# Mutating a nanobody against PTS sugar transporter subunit IIB

The target was PTS sugar transporter subunit IIB from Holdemania filiformis: MLKIALVCRFGASTSIFAQRIAEAAGNRKMDVVVDAFPEDKLKSIYKQYDIVLFGPQIQYRLESILKEMPEDFTNYMNIEPQVFGMMDGETALNKALEKIEKA

The starting nanobody, numbered sequentially like the target, was: QVQLQESGGGSVQPGGSLTLSCAASGYTDSIRYMGWFRQAPGKENEGVAAIGRRGKTTTYADSVKGRFTISRDNAKDTVYLRMNSLKPEDTAIYYCASLPEFYLDEKNVDYWGQGTQVTVSS

Computed backbone of the complex, before any changes:
Amino acid sequence: MLKIALVCRFGASTSIFAQRIAEAAGNRKMDVVVDAFPEDKLKSIYKQYDIVLFGPQIQYRLESILKEMPEDFTNYMNIEPQVFGMMDGETALNKALEKIEKA
Amino acid sequence: QVQLQESGGGSVQPGGSLTLSCAASGYTDSIRYMGWFRQAPGKENEGVAAIGRRGKTTTYADSVKGRFTISRDNAKDTVYLRMNSLKPEDTAIYYCASLPEFYLDEKNVDYWGQGTQVTVSS
């Protein structure tokens, strides 16, 4: 089972986007769990997930976040603003899988 | 250019097992995902299973889930489909395919193999 963590600022859009990624995975017959977290939970949860996706509203903090994270935190990526804004779960899933299969 | 060659097809009785192999050659570094498709007589092409380059992601058609297992050996550039508990409805020509995206659809195929026949009958 593949586990995706979505780290965003809170809002209804985060729940919708997580659902669109899970729906894309379901359409492909993949067992995928997508869970959303606030930034301050990242250190406690990242090892339980195969990849972390950073939402557009938090990306300005990415350098600070990475300085605080352990060296083994390498499976992460930014979600492009257009992908998030369109609720494009298919593109988000494709990019996440590509990153996972490279790591 | 990539070449895909299937092997391991044959005839078995219901409840039997077969393992198909797909050897890739040529510019195999360009291959992102590999999959198996099948076409039964009088039916449309059906996606069966797919696997990511490092084998971390897999997907299966509902009709084969729990019975078939896709795997790969990257040292040999080879993908396997282990088929257990075979049924007459599994009778088809099985095709190996390279996929640019992780999505089992015949429109999402870069390269096809020639196909190998699997026949399940009493």
């Amino acid at each position: 089972m593949l586990k995706i963590a979505l780290v965003c600022r809170f809002g209804a859009s985060t729940s919708i986007f997580a659902q669109r990624i899970a729906e894309a995975a379901g359409n492909r017959k993949m067992d995928v769990v997508v869970d959303a977290f606030p930034e301050d939970k990242l250190k406690s949860i990242y090892k339980q997930y195969d990849i972390v996706l950073f939402g557009p509203q938090i990306q300005y903090r990415l350098e600070s976040i990475l300085k605080e994270m352990p060296e083994d935190f390498t499976n992460y990526m930014n979600i492009e603003p257009q992908v998030f804004g369109m609720m494009d779960g298919e593109t988000a899933l494709n990019k996440a899988l590509e990153k996972i299969e490279k790591a | 250019q990539v070449q895909l060659q299937e092997s391991g097809g044959g005839s078995v009785q219901p409840g039997g097992s077969l393992t198909l192999s797909c050897a890739a050659s040529g510019y195999t570094d360009s291959i992102r995902y590999m999959g198996w498709f099948r076409q039964a007589p009088g039916k449309e092409n059906e996606g069966v299973a797919a696997i990511g380059r490092r084998g971390k992601t897999t997907t299966y058609a509902d009709s084969v889930k729990g019975r078939f297992t896709i795997s790969r050996d990257n040292a040999k550039d080879t993908v396997y489909l282990r088929m257990n508990s075979l049924k007459p409805e599994d009778t088809a020509i099985y095709y190996c395919a390279s996929l640019p995206e992780f999505y089992l659809d015949e429109k999402n195929v870069d390269y096809w193999g020639q196909g190998t026949q699997v026949t399940v009958s009493s």

Every structure and outcome here came from a prediction model, and none was measured in an assay.

## Y103D

Y103D, in the nanobody's CDR3, reduced predicted binding. The tyrosine had rested against target R28. An aspartate might seem a natural partner for arginine, but this mutant could not be placed reliably on the target, leaving no contacts to explain the loss.

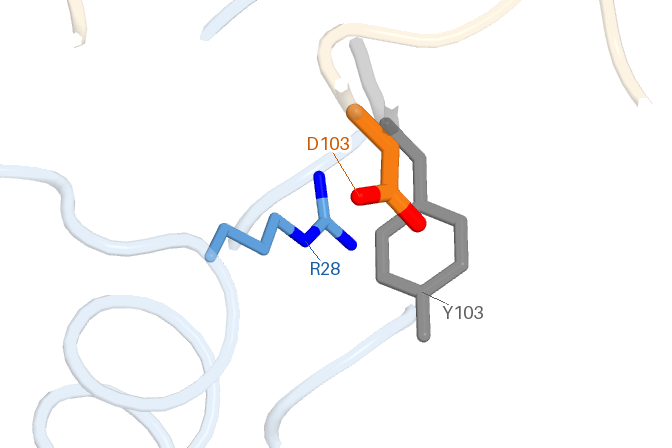
Y103D beside target R28, with the old side chain in gray, the new one in orange and the target's residues in blue. Throughout, dashed lines are the polar contacts of just the one model drawn; only those that persist from model to model count as bonds in the text.

## Y33Q and G52I

With Y33Q in CDR1 and G52I in CDR2, predicted binding was weaker. Y33 had leaned on target E101, which G52 only grazed, and the mutant's placement was uncertain. Losing the ring or crowding the glycine's space could each have been responsible.

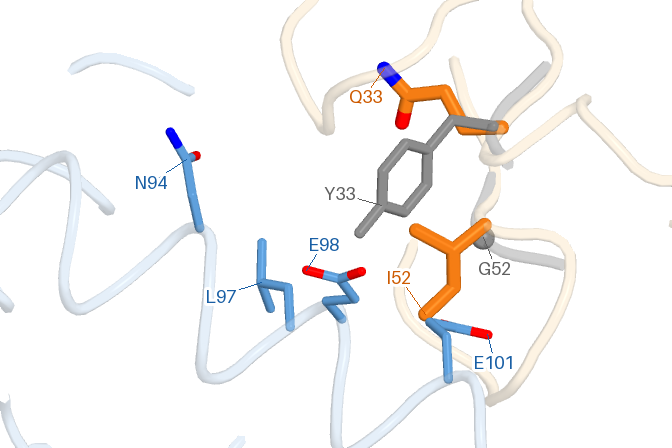
Y33Q and G52I, laid onto the reference pose, near target N94, L97, E98 and E101.

## E101I and Y103D

Combining E101I and Y103D in CDR3 improved predicted binding, and this mutant became the reference. Nanobody residue 101 only brushed target N94 before and after, while D103 lay against target R28 as the tyrosine had. Since Y103D alone had ranked lower, E101I appeared to make the difference. Direct contacts hardly explained it, but removing an acid may have eased repulsion from the target's acidic helix or from the new aspartate.

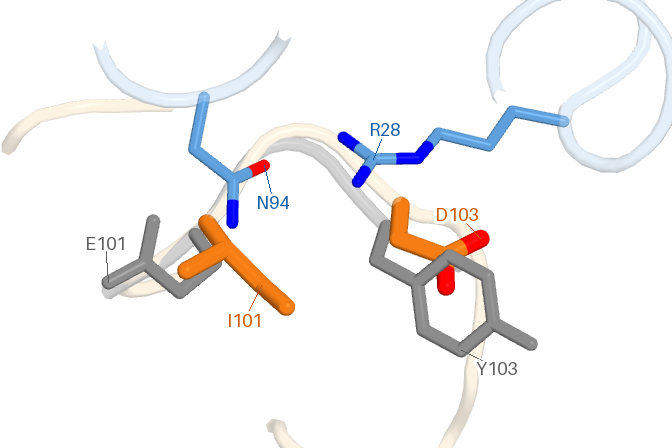
E101I and Y103D with target R28 and N94.

## T57V

T57V in CDR2 ranked higher and was carried forward. The threonine had touched target L2, M30, L97 and E101, hydrogen bonding to the glutamate through both side chain and backbone. Valine kept the backbone bond and sat against target L97, I100 and E101, while nanobody R54 and K56 gained hydrogen bonds to the backbone of target A103. A methyl group probably suited these largely hydrophobic surroundings better than a hydroxyl.

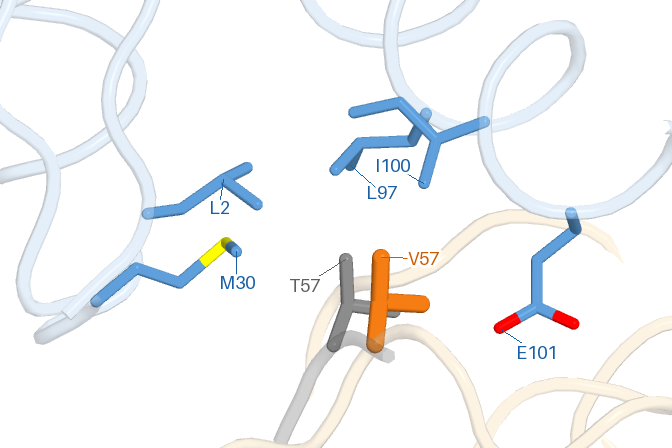
T57V among target L2, M30, L97, I100 and E101.

## V57Q and D103G

Predicted binding fell sharply with V57Q and D103G, and no dependable pose emerged. Glutamine put a longer, polar group where valine had met target L97 and I100, and glycine removed the side chain lying against target R28. Their effects could not be separated.

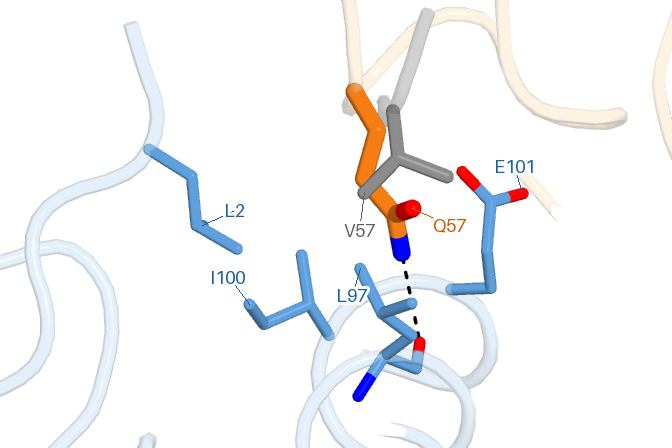
V57Q with target L2, L97, I100 and E101.

## G55Y and F102M

The mutant carrying G55Y in CDR2 and F102M in CDR3 ranked far lower and could not be docked with any certainty. G55 had sat at the edge of target E101, while F102 had covered target M30 and L97 and bonded to R28 through its own backbone. Tyrosine may have distorted CDR2, or flexible methionine may have been a poor substitute for the ring.

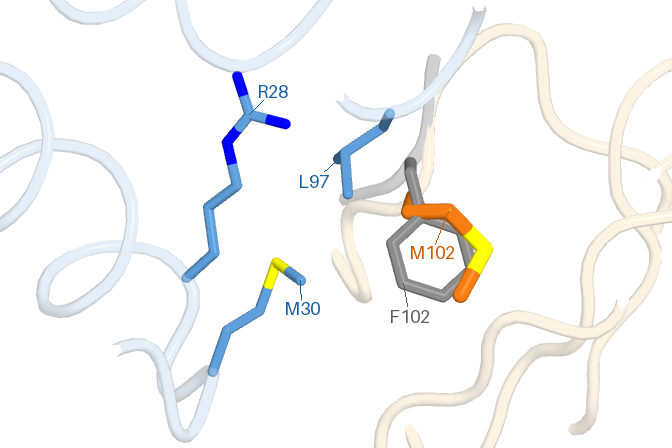
F102M, laid onto the reference pose, with target R28, M30 and L97.

## K56W and I101H

K56W in CDR2 with I101H in CDR3 left predicted binding much weaker. K56 had touched target I100 and hydrogen bonded to target E101 and A103, whereas nanobody I101 only skimmed target N94. The mutant's pose was unreliable, so blame could not be assigned to either new ring.

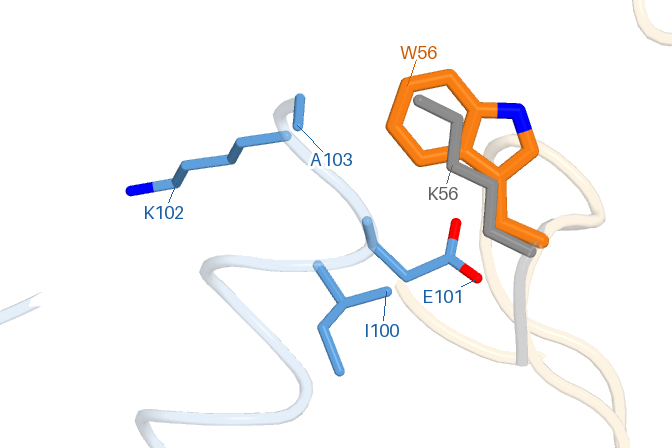
K56W, laid onto the reference pose, with target I100, E101, K102 and A103.

## R32I

R32I in CDR1 strengthened predicted binding and gave a new reference. It traded a salt bridge with target E98 for contact with target K102. Next door, nanobody Y33 gained a hydrogen bond to the backbone of target E98 and contact with target E101, while CDR2 rearranged some of its bonds. The compact isoleucine may have let CDR1 settle against the helix, outweighing the lost charge pair.

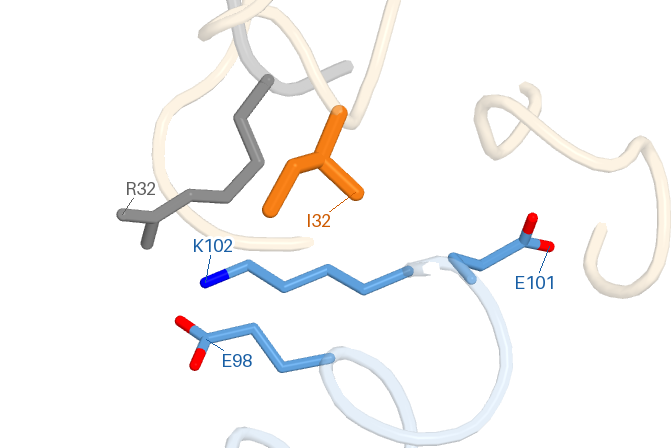
R32I with target E98, E101 and K102.

## K56I

K56I left predicted binding essentially unchanged and was not kept. Isoleucine lost the lysine's side-chain contact with target E101 but preserved the backbone hydrogen bond to it and the contact with target I100. The positive charge therefore seemed dispensable.

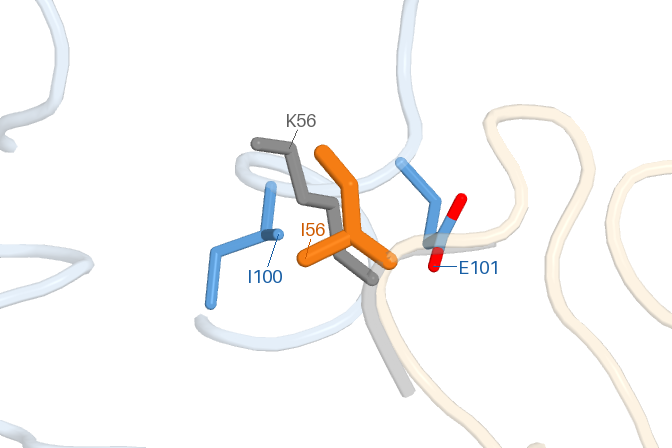
K56I beside target I100 and E101.

## I32E

I32E ranked lower than the reference. Contact with target K102 gave way to a carboxylate close to target E101, and nanobody Y33 lost its hold on target E98 and E101. Repulsion between like charges probably unseated CDR1.

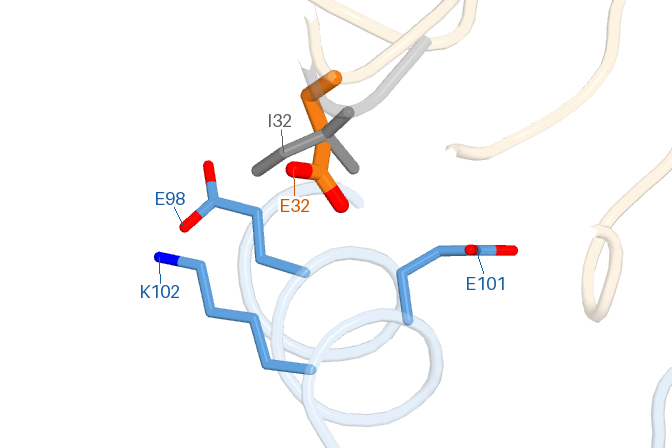
I32E with target E98, E101 and K102.

## V57R

V57R greatly reduced predicted binding. In the current reference, valine nestled against target L2, M30 and E101, but the arginine mutant found no convincing placement. Despite the nearby glutamate, a long, charged side chain was probably ill suited to this hydrophobic patch.

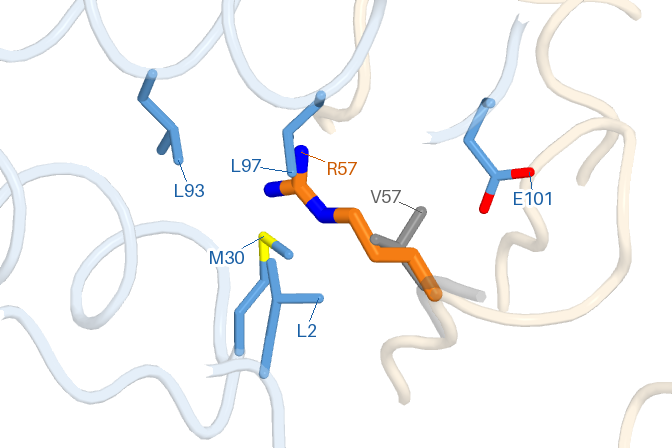
V57R, laid onto the reference pose, with target L2, M30, L93, L97 and E101.

## T59P and P100S

Together, T59P in CDR2 and P100S in CDR3 improved predicted binding, and both entered the reference. T59 had hydrogen bonded to the target's backbone around K29, whereas proline lay against target K29 and M30. Nanobody residue 100 made no lasting target contact in either form. Nanobody I32 and F102 gained contact with target E101 as V57 lost its own. Proline's nonpolar fit or a more flexible CDR3 may have helped, but neither mutation was tested alone.

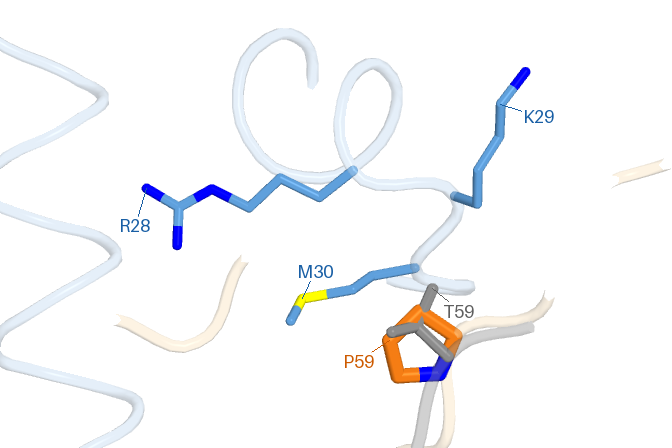
T59P with target R28, K29 and M30.

## Y33T

Predicted binding was far weaker with Y33T. Tyrosine had reached the backbone of target E98 and pressed against target E101, while threonine made no persistent contact. Nanobody K56 and V57 also lost contact with target E101 and L2, respectively. The long aromatic side chain apparently helped seat CDR2 as well, consistent with the earlier loss in the mutant containing Y33Q.

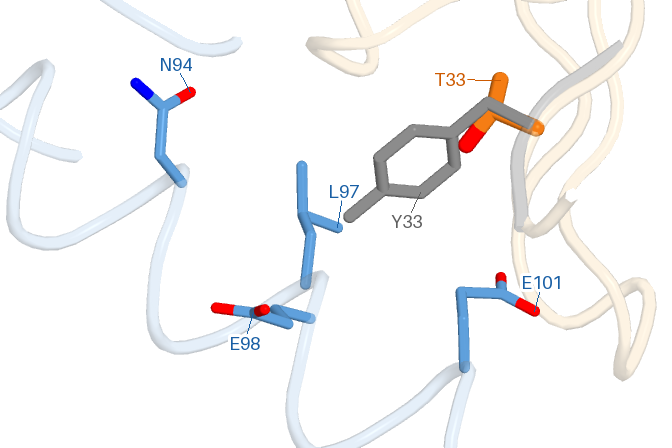
Y33T with target N94, L97, E98 and E101.

## V57I and D103N

V57I with D103N made no appreciable difference to predicted binding, so the reference stood. Isoleucine retained target L2 and M30 and also reached target D31, while asparagine stayed against target R28. Both conservative changes seemed tolerated.

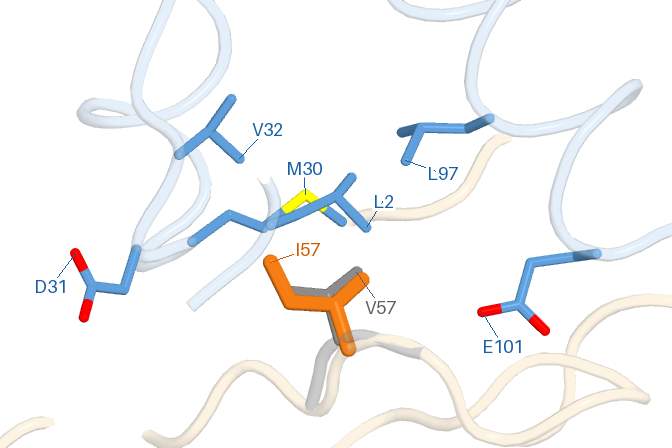
V57I with target L2, M30, D31, V32, L97 and E101.

## I32P and I101T

Introducing I32P and I101T weakened predicted binding severely and left the pose unresolved. I32 had touched target E101 and K102, and nanobody I101 had only grazed target R28 and N94. Proline may have bent CDR1 away from the helix, though threonine could also have altered CDR3.

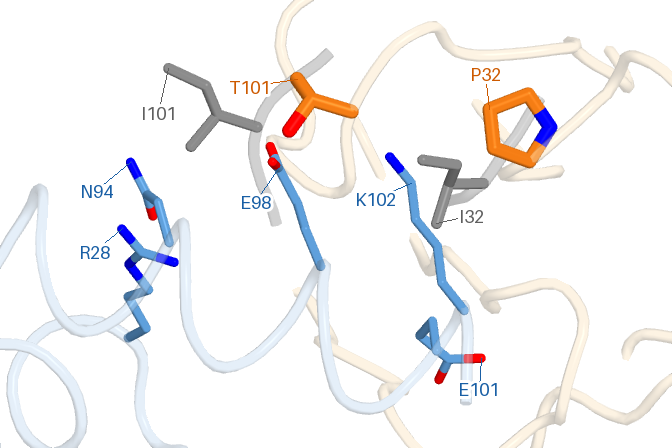
I32P and I101T with target R28, N94, E98, E101 and K102.

## V57H and D103Q

The V57H and D103Q mutant ranked far lower. Histidine still touched target L2 and M30, and glutamine still met target R28. However, nanobody G55 and K56 lost their backbone hydrogen bonds to target E101, and K56 left target I100 and formed a salt bridge with target D50. The bulkier histidine plausibly displaced CDR2, although D103Q could have contributed.

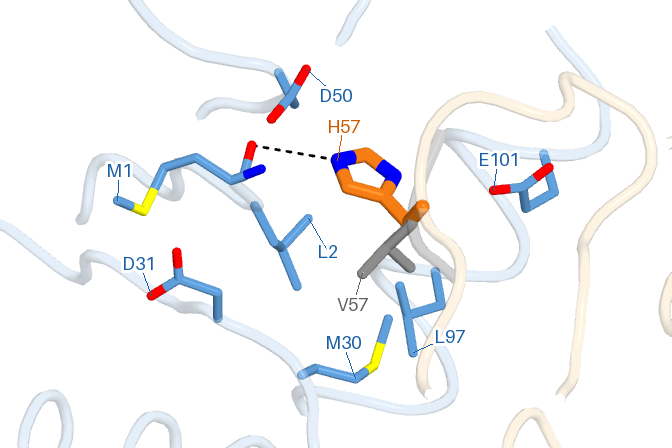
V57H with target M1, L2, M30, D31, D50, L97 and E101.

## D103Y

Restoring the original tyrosine with D103Y left predicted binding about the same, and the aspartate stayed. Both side chains lay against target R28. The early penalty for Y103D thus seemed to depend on the surrounding sequence.

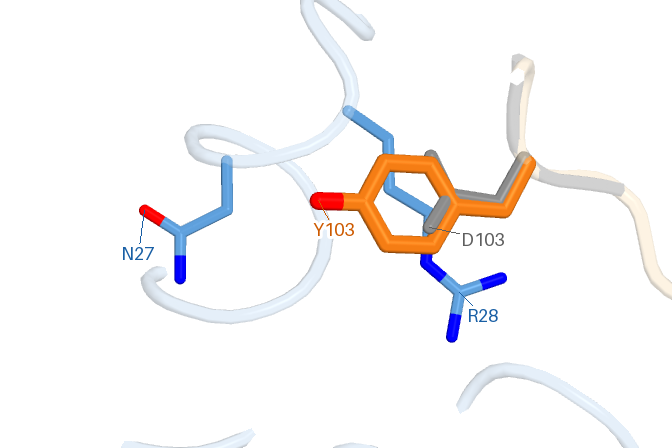
D103Y with target N27 and R28.

## The best design

The best design carried R32I, T57V, T59P, P100S, E101I and Y103D, and ranked far higher than the start, with a confidently predicted interface.

Its sequence was: QVQLQESGGGSVQPGGSLTLSCAASGYTDSIIYMGWFRQAPGKENEGVAAIGRRGKVTPYADSVKGRFTISRDNAKDTVYLRMNSLKPEDTAIYYCASLSIFDLDEKNVDYWGQGTQVTVSS

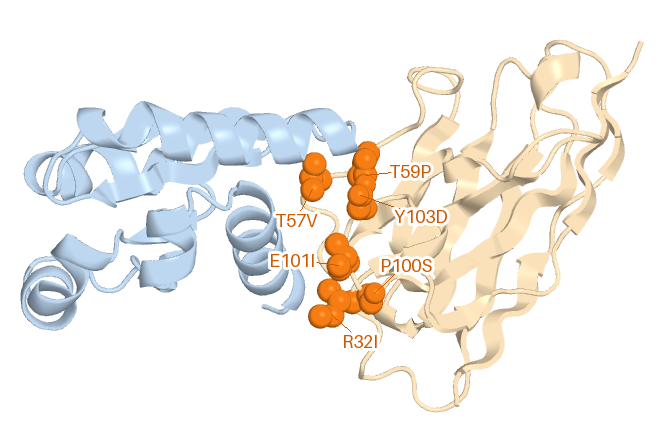
The whole final complex, with the target in pale blue, the nanobody in pale orange and side chains differing from the start as orange spheres.

## What the predictions favored

The modelled interface centered on target E101, held by the backbone of nanobody residues 53 to 56 and flanked by Y33 and F102. The predictions favored keeping tyrosine at nanobody position 33, where it bonded to the backbone of target E98. F102, covering target M30 and L97, and D62, paired with target K29, also persisted, though neither was tested alone.

Elsewhere in the nanobody, they favored compact hydrophobic side chains: isoleucine at 32 against target K102, valine or isoleucine at 57 against target L2 and M30, and isoleucine over glutamate at 101. Proline at 59 was favored together with serine at 100. Position 56 accepted lysine or isoleucine, and 103 accepted aspartate, asparagine or tyrosine in the later designs.

The changes to avoid were an acid at 32, a short side chain at 33 and arginine at 57. Glutamine or histidine at 57, proline at 32 and bulky residues replacing G52 or G55 also looked risky, although each was seen only alongside another mutation.